# Recognizing a helical face of a PTS IIA component

A protein surface that mixes hydrocarbon, hydroxyl and carboxylate groups poses a problem of balance: a partner must cover the nonpolar parts while compensating the polar ones for the water they lose. Here the surface belonged to the IIA component of a mannose/fructose/sorbose family phosphotransferase system (PTS) from Helcococcus kunzii, and the partner was a 73-residue minibinder. All complexes were modeled, so the binding outcomes drawn from them were predictions rather than measurements.

Target sequence: MKLVICTHGKSAKELLESAEMIAGKQDNVVSLDFTDGCDLEELKSNLKKEILGDNNSVIVMVDLKGGTPFNLAFPFVIEKENCQMITGVNVAMLIEFFLSRTSIESIDQLVDSVIECGKESIDKISNLNQDKENEIFDDGI

Starting binder: SNWTHQEILQEASRVMELAIAGEISKKAAEKKLKFFESALKNAKNYVDTPEEEYLFGFMLARYIRKTKEAIAQ

This is the structural model for those sequences.
Amino acid sequence: MKLVICTHGKSAKELLESAEMIAGKQDNVVSLDFTDGCDLEELKSNLKKEILGDNNSVIVMVDLKGGTPFNLAFPFVIEKENCQMITGVNVAMLIEFFLSRTSIESIDQLVDSVIECGKESIDKISNLNQDKENEIFDDGI
Amino acid sequence: SNWTHQEILQEASRVMELAIAGEISKKAAEKKLKFFESALKNAKNYVDTPEEEYLFGFMLARYIRKTKEAIAQ
């Protein structure tokens, strides 16, 4: 199964390198950067080639739903059989994809596992002890 | 044996998937979990840097937890 990563700026390549720290060097993956001043027709052409020009199932990962990477890839994702797109790409999602694509053959199951992993890596961290000190009985009496 | 951290993580992902699909017995999954839990405890031995240790531990702990949840069904 092939992966295409397309994000704002240079983050697609950097996210891939971060995931390869633990997953090792990966084959069948392409990172495409949407940078200031890039040729949009060239980026669209590269997305088309990488998505439609491959006989394998393809997963496309972008950073933001409705952004330029999303909008340029969307027509090709819809056209291609056995292709799905994931938004909000992060390092945990990439690691899960590389580790699980060898054992999960269903594109639906792999996409669900990747999204779940990405969500589990996101959390709110706060000072819970401060809330306990501000309980109603600690009014300074 | 000479398991690499990548091989351990790939096997843990495979076992998790089999457990979710109901394609591995509880007894077989528990035997695999004992190996993965030992590897997690000894994570330093499989990686070269603290950053790798963290990433290895994060992924392996997740696969262990998901597998335990699946076989408890």

Each trial made swaps in the current lead, the best binder up to that point.

## Helix 1 and helix 3

Trial 1 made S13T and M16R in helix 1 of the starting binder, which had no reliable placement from which to read contacts. The variant ranked far better and became the current lead. T13 lay against target L99 and hydrogen-bonded to its backbone, while R16 formed a salt bridge with target E96 and a hydrogen bond with S100. Together, these directional contacts plausibly fixed the helix in place.

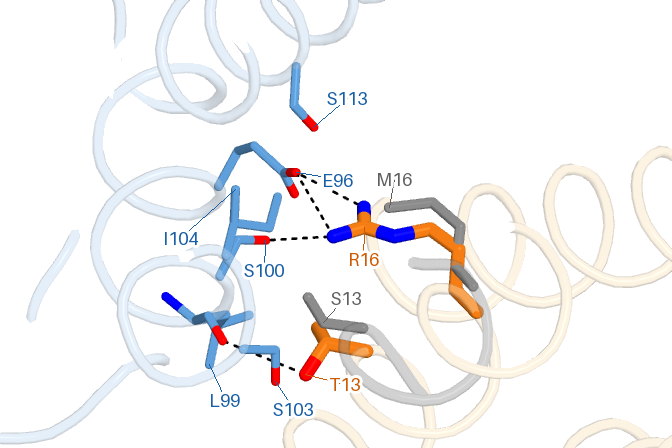
S13T and M16R near target E96, L99 and S100, with old side chains gray, new ones orange and target residues blue. Throughout, dashed lines are the polar contacts of just the one model drawn; the discussion ignores those that don't recur across predictions.

In helix 3, trial 2 combined F56V and R65H. F56 had rested on target I22, and R65 had paired with target E120. The design scored far below the current lead and had no dependable docking. Valine's shorter reach and histidine's usual neutrality may both have contributed.

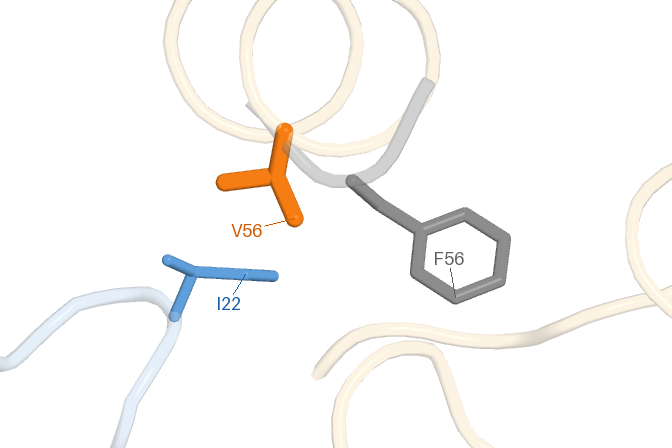
F56V beside target I22, overlaid on the earlier pose.

Trial 3 introduced R14K, L55P, F56L and R62K. R14 had grazed target S103, L55 and F56 had covered target I22, and R62 had lain against target C117 while forming salt bridges with E96, E116 and E120. It ranked far worse, with no settled pose. Proline could have distorted the helix, and lysine lacks arginine's broad hydrogen-bonding edge.

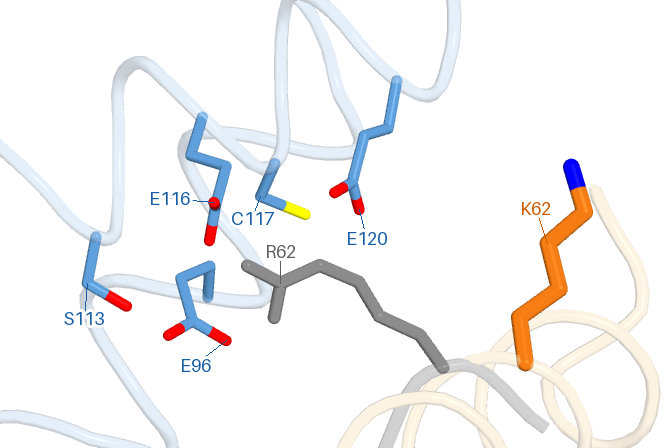
R62K near target E96, E116 and E120, overlaid on the earlier pose.

## The glutamate cluster and neighboring loop

Trial 4 paired E17Q, at a residue touching the target loop at S103 and I104, with R62E, facing the target glutamates. The result ranked far worse and could not be placed reliably. Repulsion between the new carboxylate and the acidic cluster was a likely, though not isolated, cause.

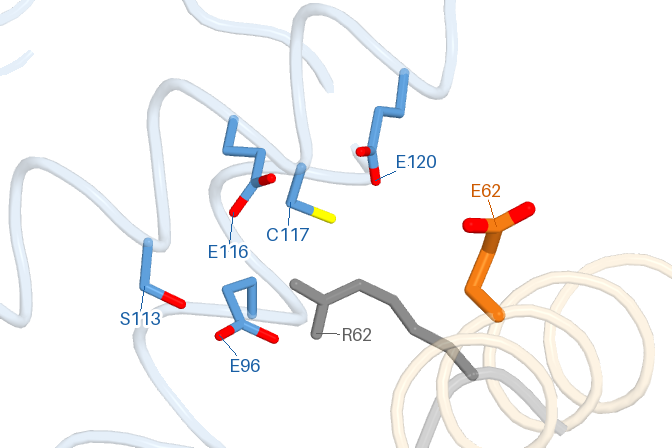
R62E with target E96, E116 and E120.

T13S and E17N, in trial 5, altered the binder's contacts with target L99 and with S103 and I104. The variant ranked about level with the current lead and was not kept. S13 preserved the L99 contacts and hydrogen-bonded to target S100, while N17 bonded to S103 and touched I104. Threonine's methyl group appeared dispensable, at least alongside N17.

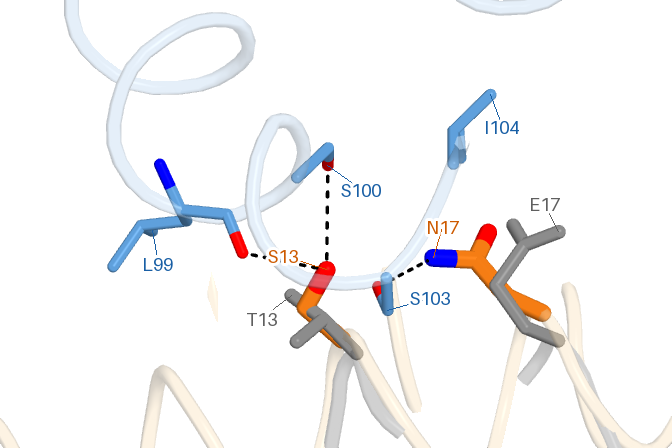
T13S and E17N along target L99, S100, S103 and I104.

Trial 6 made R16N and R65N, replacing the salt-bridge partners of target E96 and E120. It scored far below the current lead, and no convincing complex emerged. Short, neutral amides probably could not stand in for long cations.

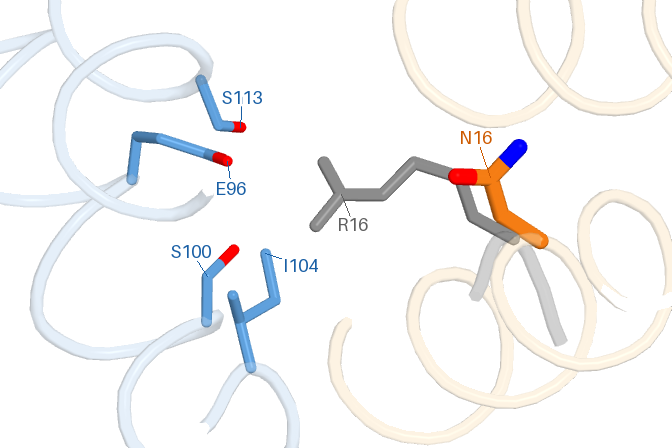
R16N near target E96 and S100.

Trial 7 brought H5W and T13Q. H5 had touched target I22 and T13 target L99, each also bonding to its partner's backbone. The pair ranked far worse, leaving the binder's position uncertain. Either larger side chain might have crowded a close approach.

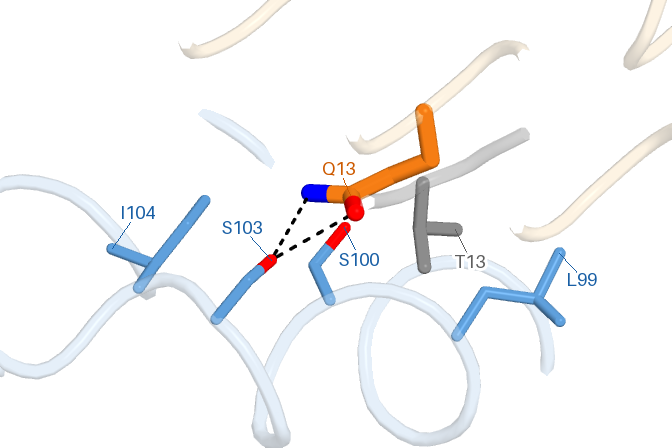
T13Q near target L99 and S100.

Trial 8 combined F56L, R62D, R65A and K66R. F56 had met target I22, both arginines had engaged the glutamate cluster, and K66 had paired with target E116 and E120. This design ranked far worse and lacked a trustworthy pose. Lost charge complementarity was a plausible reason, though the swaps could not be judged separately.

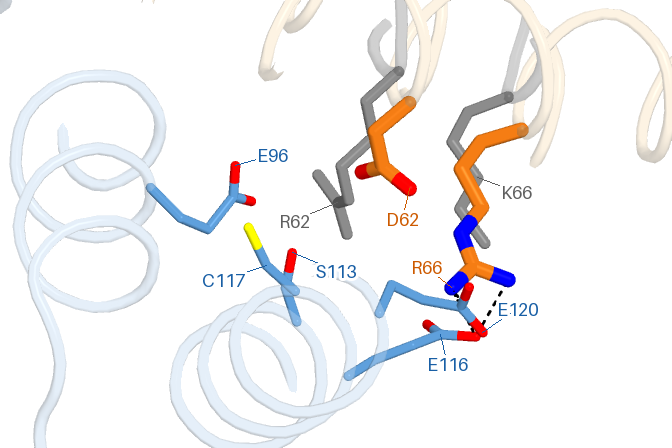
R62D and K66R facing target E96, E116 and E120.

## Around target I22 and L99

Trial 9 made E52Q and Y63Q. E52 had only brushed target M21 and I22, while Y63 had hydrogen-bonded to target E96 and leaned on L99. The variant ranked better, and both swaps joined the current lead. Q52 bonded to the M21 backbone and packed against I22, and Q63 kept the E96 bond. Binder M59 now reached target L99 and binder T13 reached S100, although H5 and T13 lost their bonds to the target backbone. Removing a negative charge and a bulky ring may have let the helices settle more favorably.

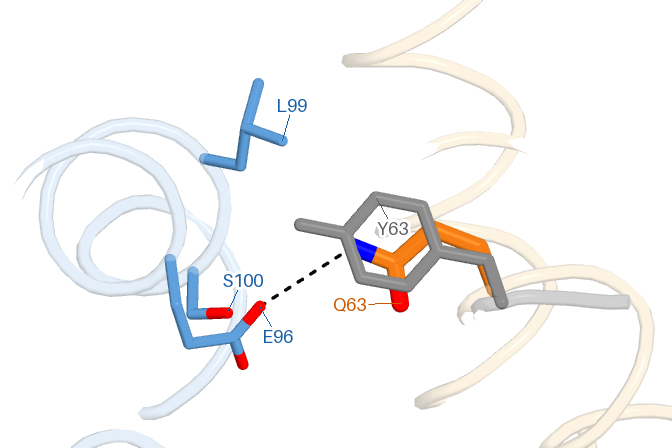
Y63Q beside target E96, L99 and S100.

In trial 10, Q10I replaced a hydrogen-bonding partner of target T102 and the L99 backbone, and F56H changed the ring on target I22. The design scored far below the current lead, with no reliable placement. Both swaps may have mismatched polarity, since isoleucine's side chain cannot hydrogen-bond and histidine is less hydrophobic than phenylalanine.

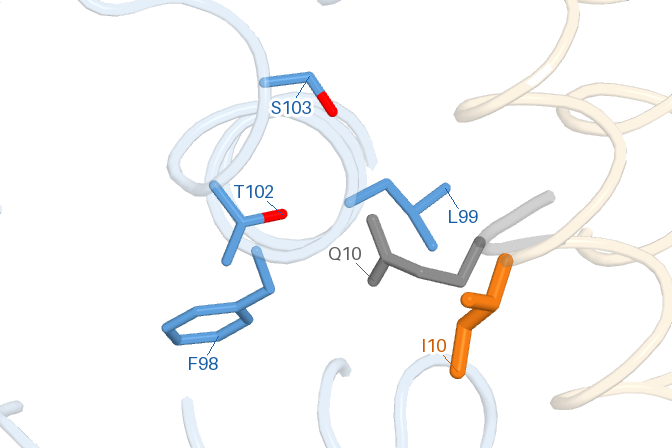
Q10I near target L99 and T102.

Trial 11 carried L9M, R14Q, R16K and F58L. On the target, L9 had touched L99, R14 had skimmed S103, R16 had engaged E96 and S100, and F58 had covered S121. It ranked far worse and found no clear docking. Several modest changes in shape and hydrogen bonding may have added up.

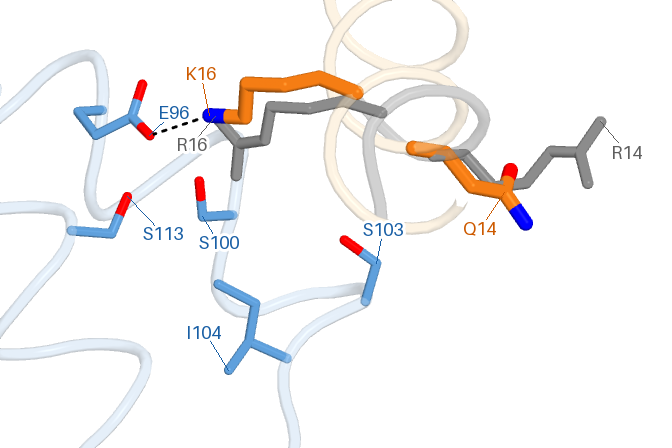
R16K and R14Q near target E96, S100 and S103.

Trial 12 joined M59W to K66H. M59 had nestled among target I95, E96, L99 and C117, and K66 had bridged target E116 and E120. The variant scored far below the current lead. W59 additionally reached target A92, but H66 scarcely met E120. Binder L9 gained target I22 as F56 lost it, and Q10 and Q52 lost their bonds to the target backbone. The indole may have shifted the binder while histidine gave up the ion pairs.

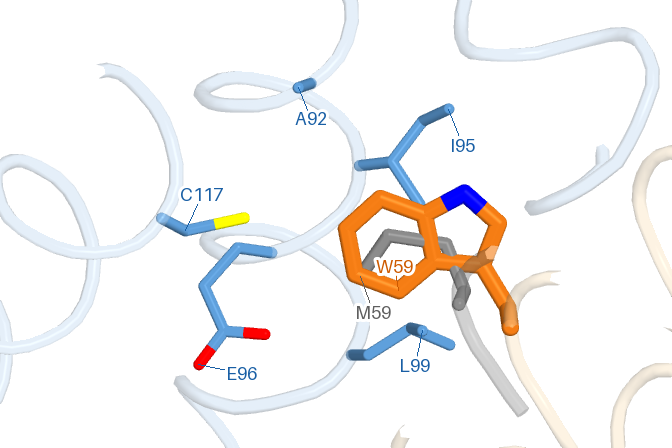
M59W among target A92, I95, L99 and C117.

## The rim and center of the site

Trial 13 made E17M, against target S103 and I104, and E51K, at a residue just within reach of target M21. It ranked far worse. Both new residues kept the old contacts, which left the size of the drop unexplained locally. Elsewhere, binder Q10 and Q52 lost their bonds to the target backbone, and T13 left target S100.

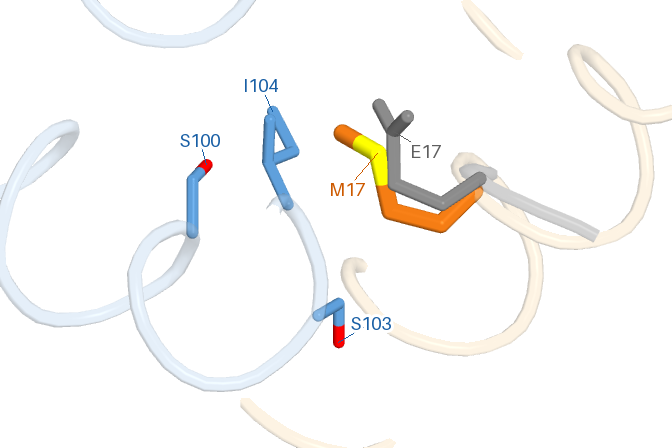
E17M beside target S100, S103 and I104.

Trial 14 combined Q6A, at the contact with target A23, and R62E, at the glutamate cluster. The design scored far below the current lead and had no well-defined pose. As with the earlier acids at position 62, repulsion seemed likely, though another swap was again present.

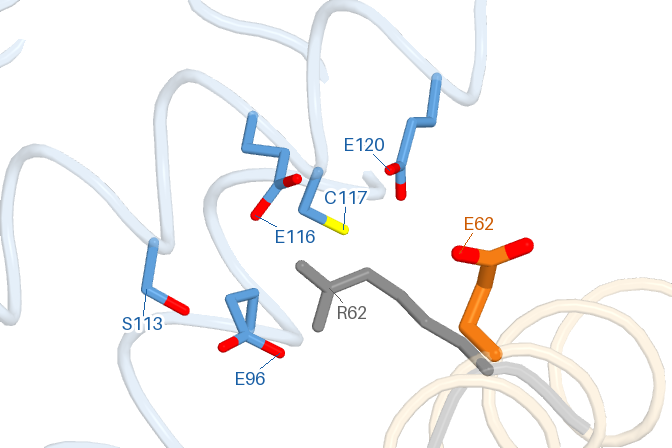
R62E near target E96, E116, C117 and E120.

T13I and F58D followed in trial 15, changing residues that had lain on target L99 and S100 and on S121, respectively. The pair ranked far worse. I13 kept its packing, but D58 made no lasting contact. Binder H5, Q6 and R16 gained hydrogen bonds, while Q10 lost those to target L99 and T102, and R16 its bond to S100. Losing the ring or enlarging position 13 may have tilted the interface.

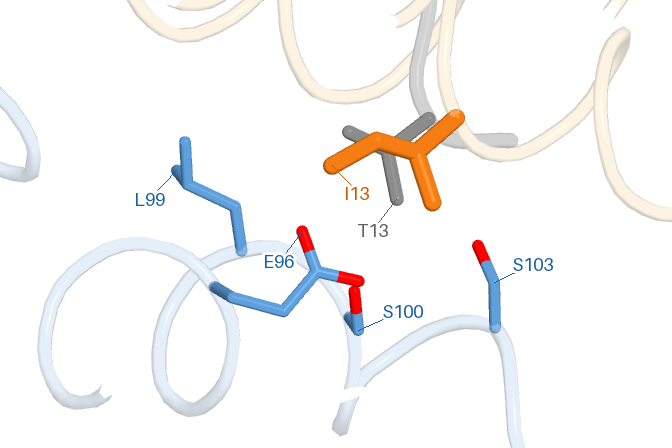
T13I against target L99 and S100.

Trial 16 made Q6E and Q52M, where the glutamines had met target A23 and target M21 and I22. The ranking was essentially unchanged, and the current lead stayed. E6 retained A23 and bonded to the target G24 backbone, M52 packed against M21 and I22, and binder H5 regained its bond to the I22 backbone. These gains perhaps offset the lost Q52 hydrogen bond.

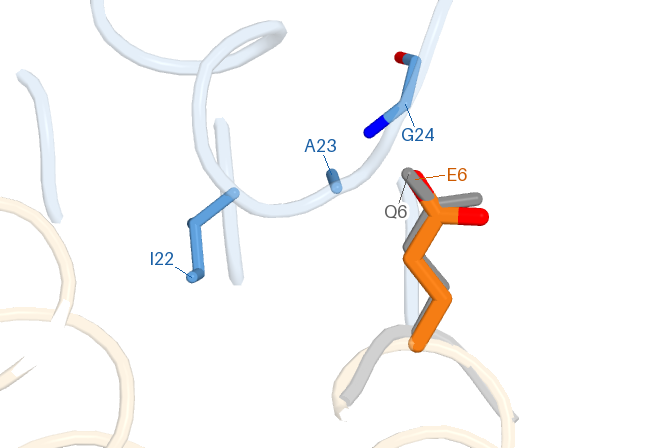
Q6E beside target I22, A23 and G24.

Trial 17 introduced Q10Y, at the residue bonded to target L99 and T102, and M59Y, in the patch around target I95 and C117. It ranked worse. Y10 bonded to target Q26 and the A23 backbone and lay on F98 and L99, while Y59 bonded to the target A92 backbone. Binder L9 moved from L99 to I22, F56 left I22, and Q52 lost its bond to M21. The rings seemed to win new contacts at their neighbors' expense.

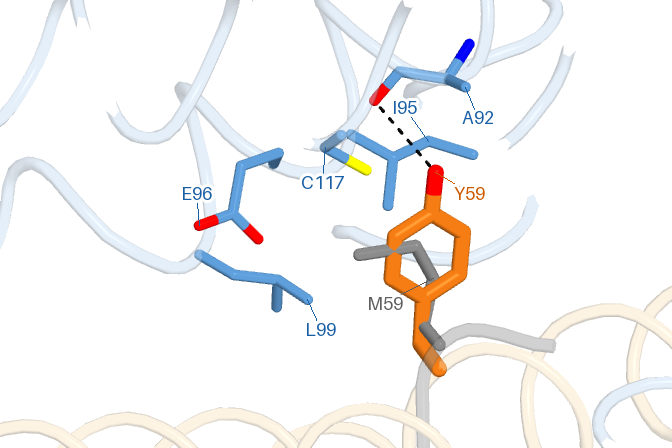
M59Y among target A92, I95, L99 and C117.

Trial 18 combined R14K, E17W, Y54M and A61G. R14 had grazed target S103, E17 had touched S103 and I104, and binder Y54 and A61 had no persistent target contact. The variant scored above the current lead and replaced it. W17 hydrogen-bonded to target S100 and spread across S100, S103, I104, Q109 and S113, while the other new residues gained no contacts. Binder R16 switched its hydrogen bond from S100 to S113, R62 also bonded to S113, and K66 lost its bridge to target E120. The indole's wider coverage was a plausible benefit, but no variant isolated it.

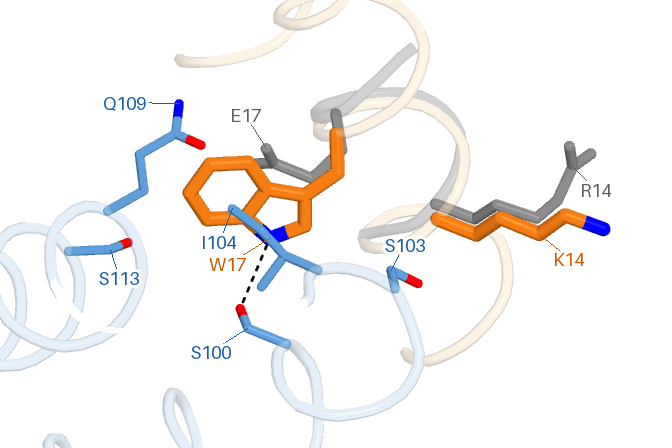
E17W and R14K near target S100, S103, I104, Q109 and S113.

## The whole interface

The best design came from trial 18 and carried S13T, R14K, M16R, E17W, E52Q, Y54M, A61G and Y63Q. It ranked far better than the start and had a confidently predicted interface.

Final binder: SNWTHQEILQEATKVRWLAIAGEISKKAAEKKLKFFESALKNAKNYVDTPEQEMLFGFMLGRQIRKTKEAIAQ

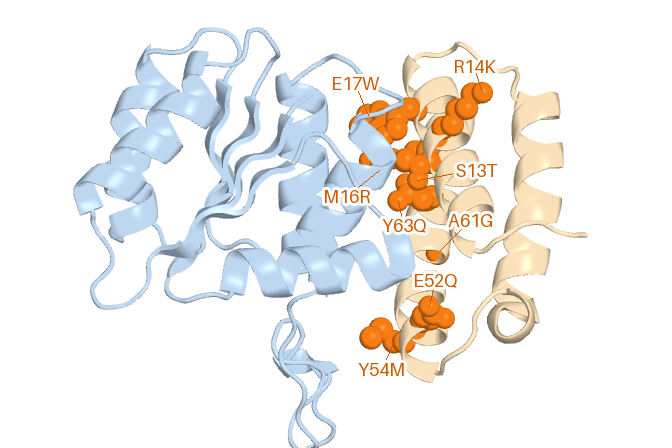
The final complex, with the target pale blue, the binder pale orange and side chains that differ from the start as orange spheres.

The predictions favored long cations opposite target E96, E116 and E120, with binder R62 at the center, R16, R65 and K66 around it, and Q63 adding a neutral hydrogen bond. They favored nonpolar side chains on the hydrophobic patches: binder L9 and the flexible M59 on target L99, and L55 and F56 near target I22, with F58 also covering target S121. Along helix 1, the preferred design had a hydrogen-bonding amide at 10, a small hydroxyl residue at 13 and a broad aromatic at 17. Positions 6 and 52 tolerated some variation.

Because swaps always came in groups, the cautions remained inferences. The predictions disfavored designs with an acid at 58 or 62, shortened or neutralized cations, proline within helix 3, or added bulk at 13 and 59. Extra contacts alone did not ensure stronger predicted binding when they came with the loss of established ones.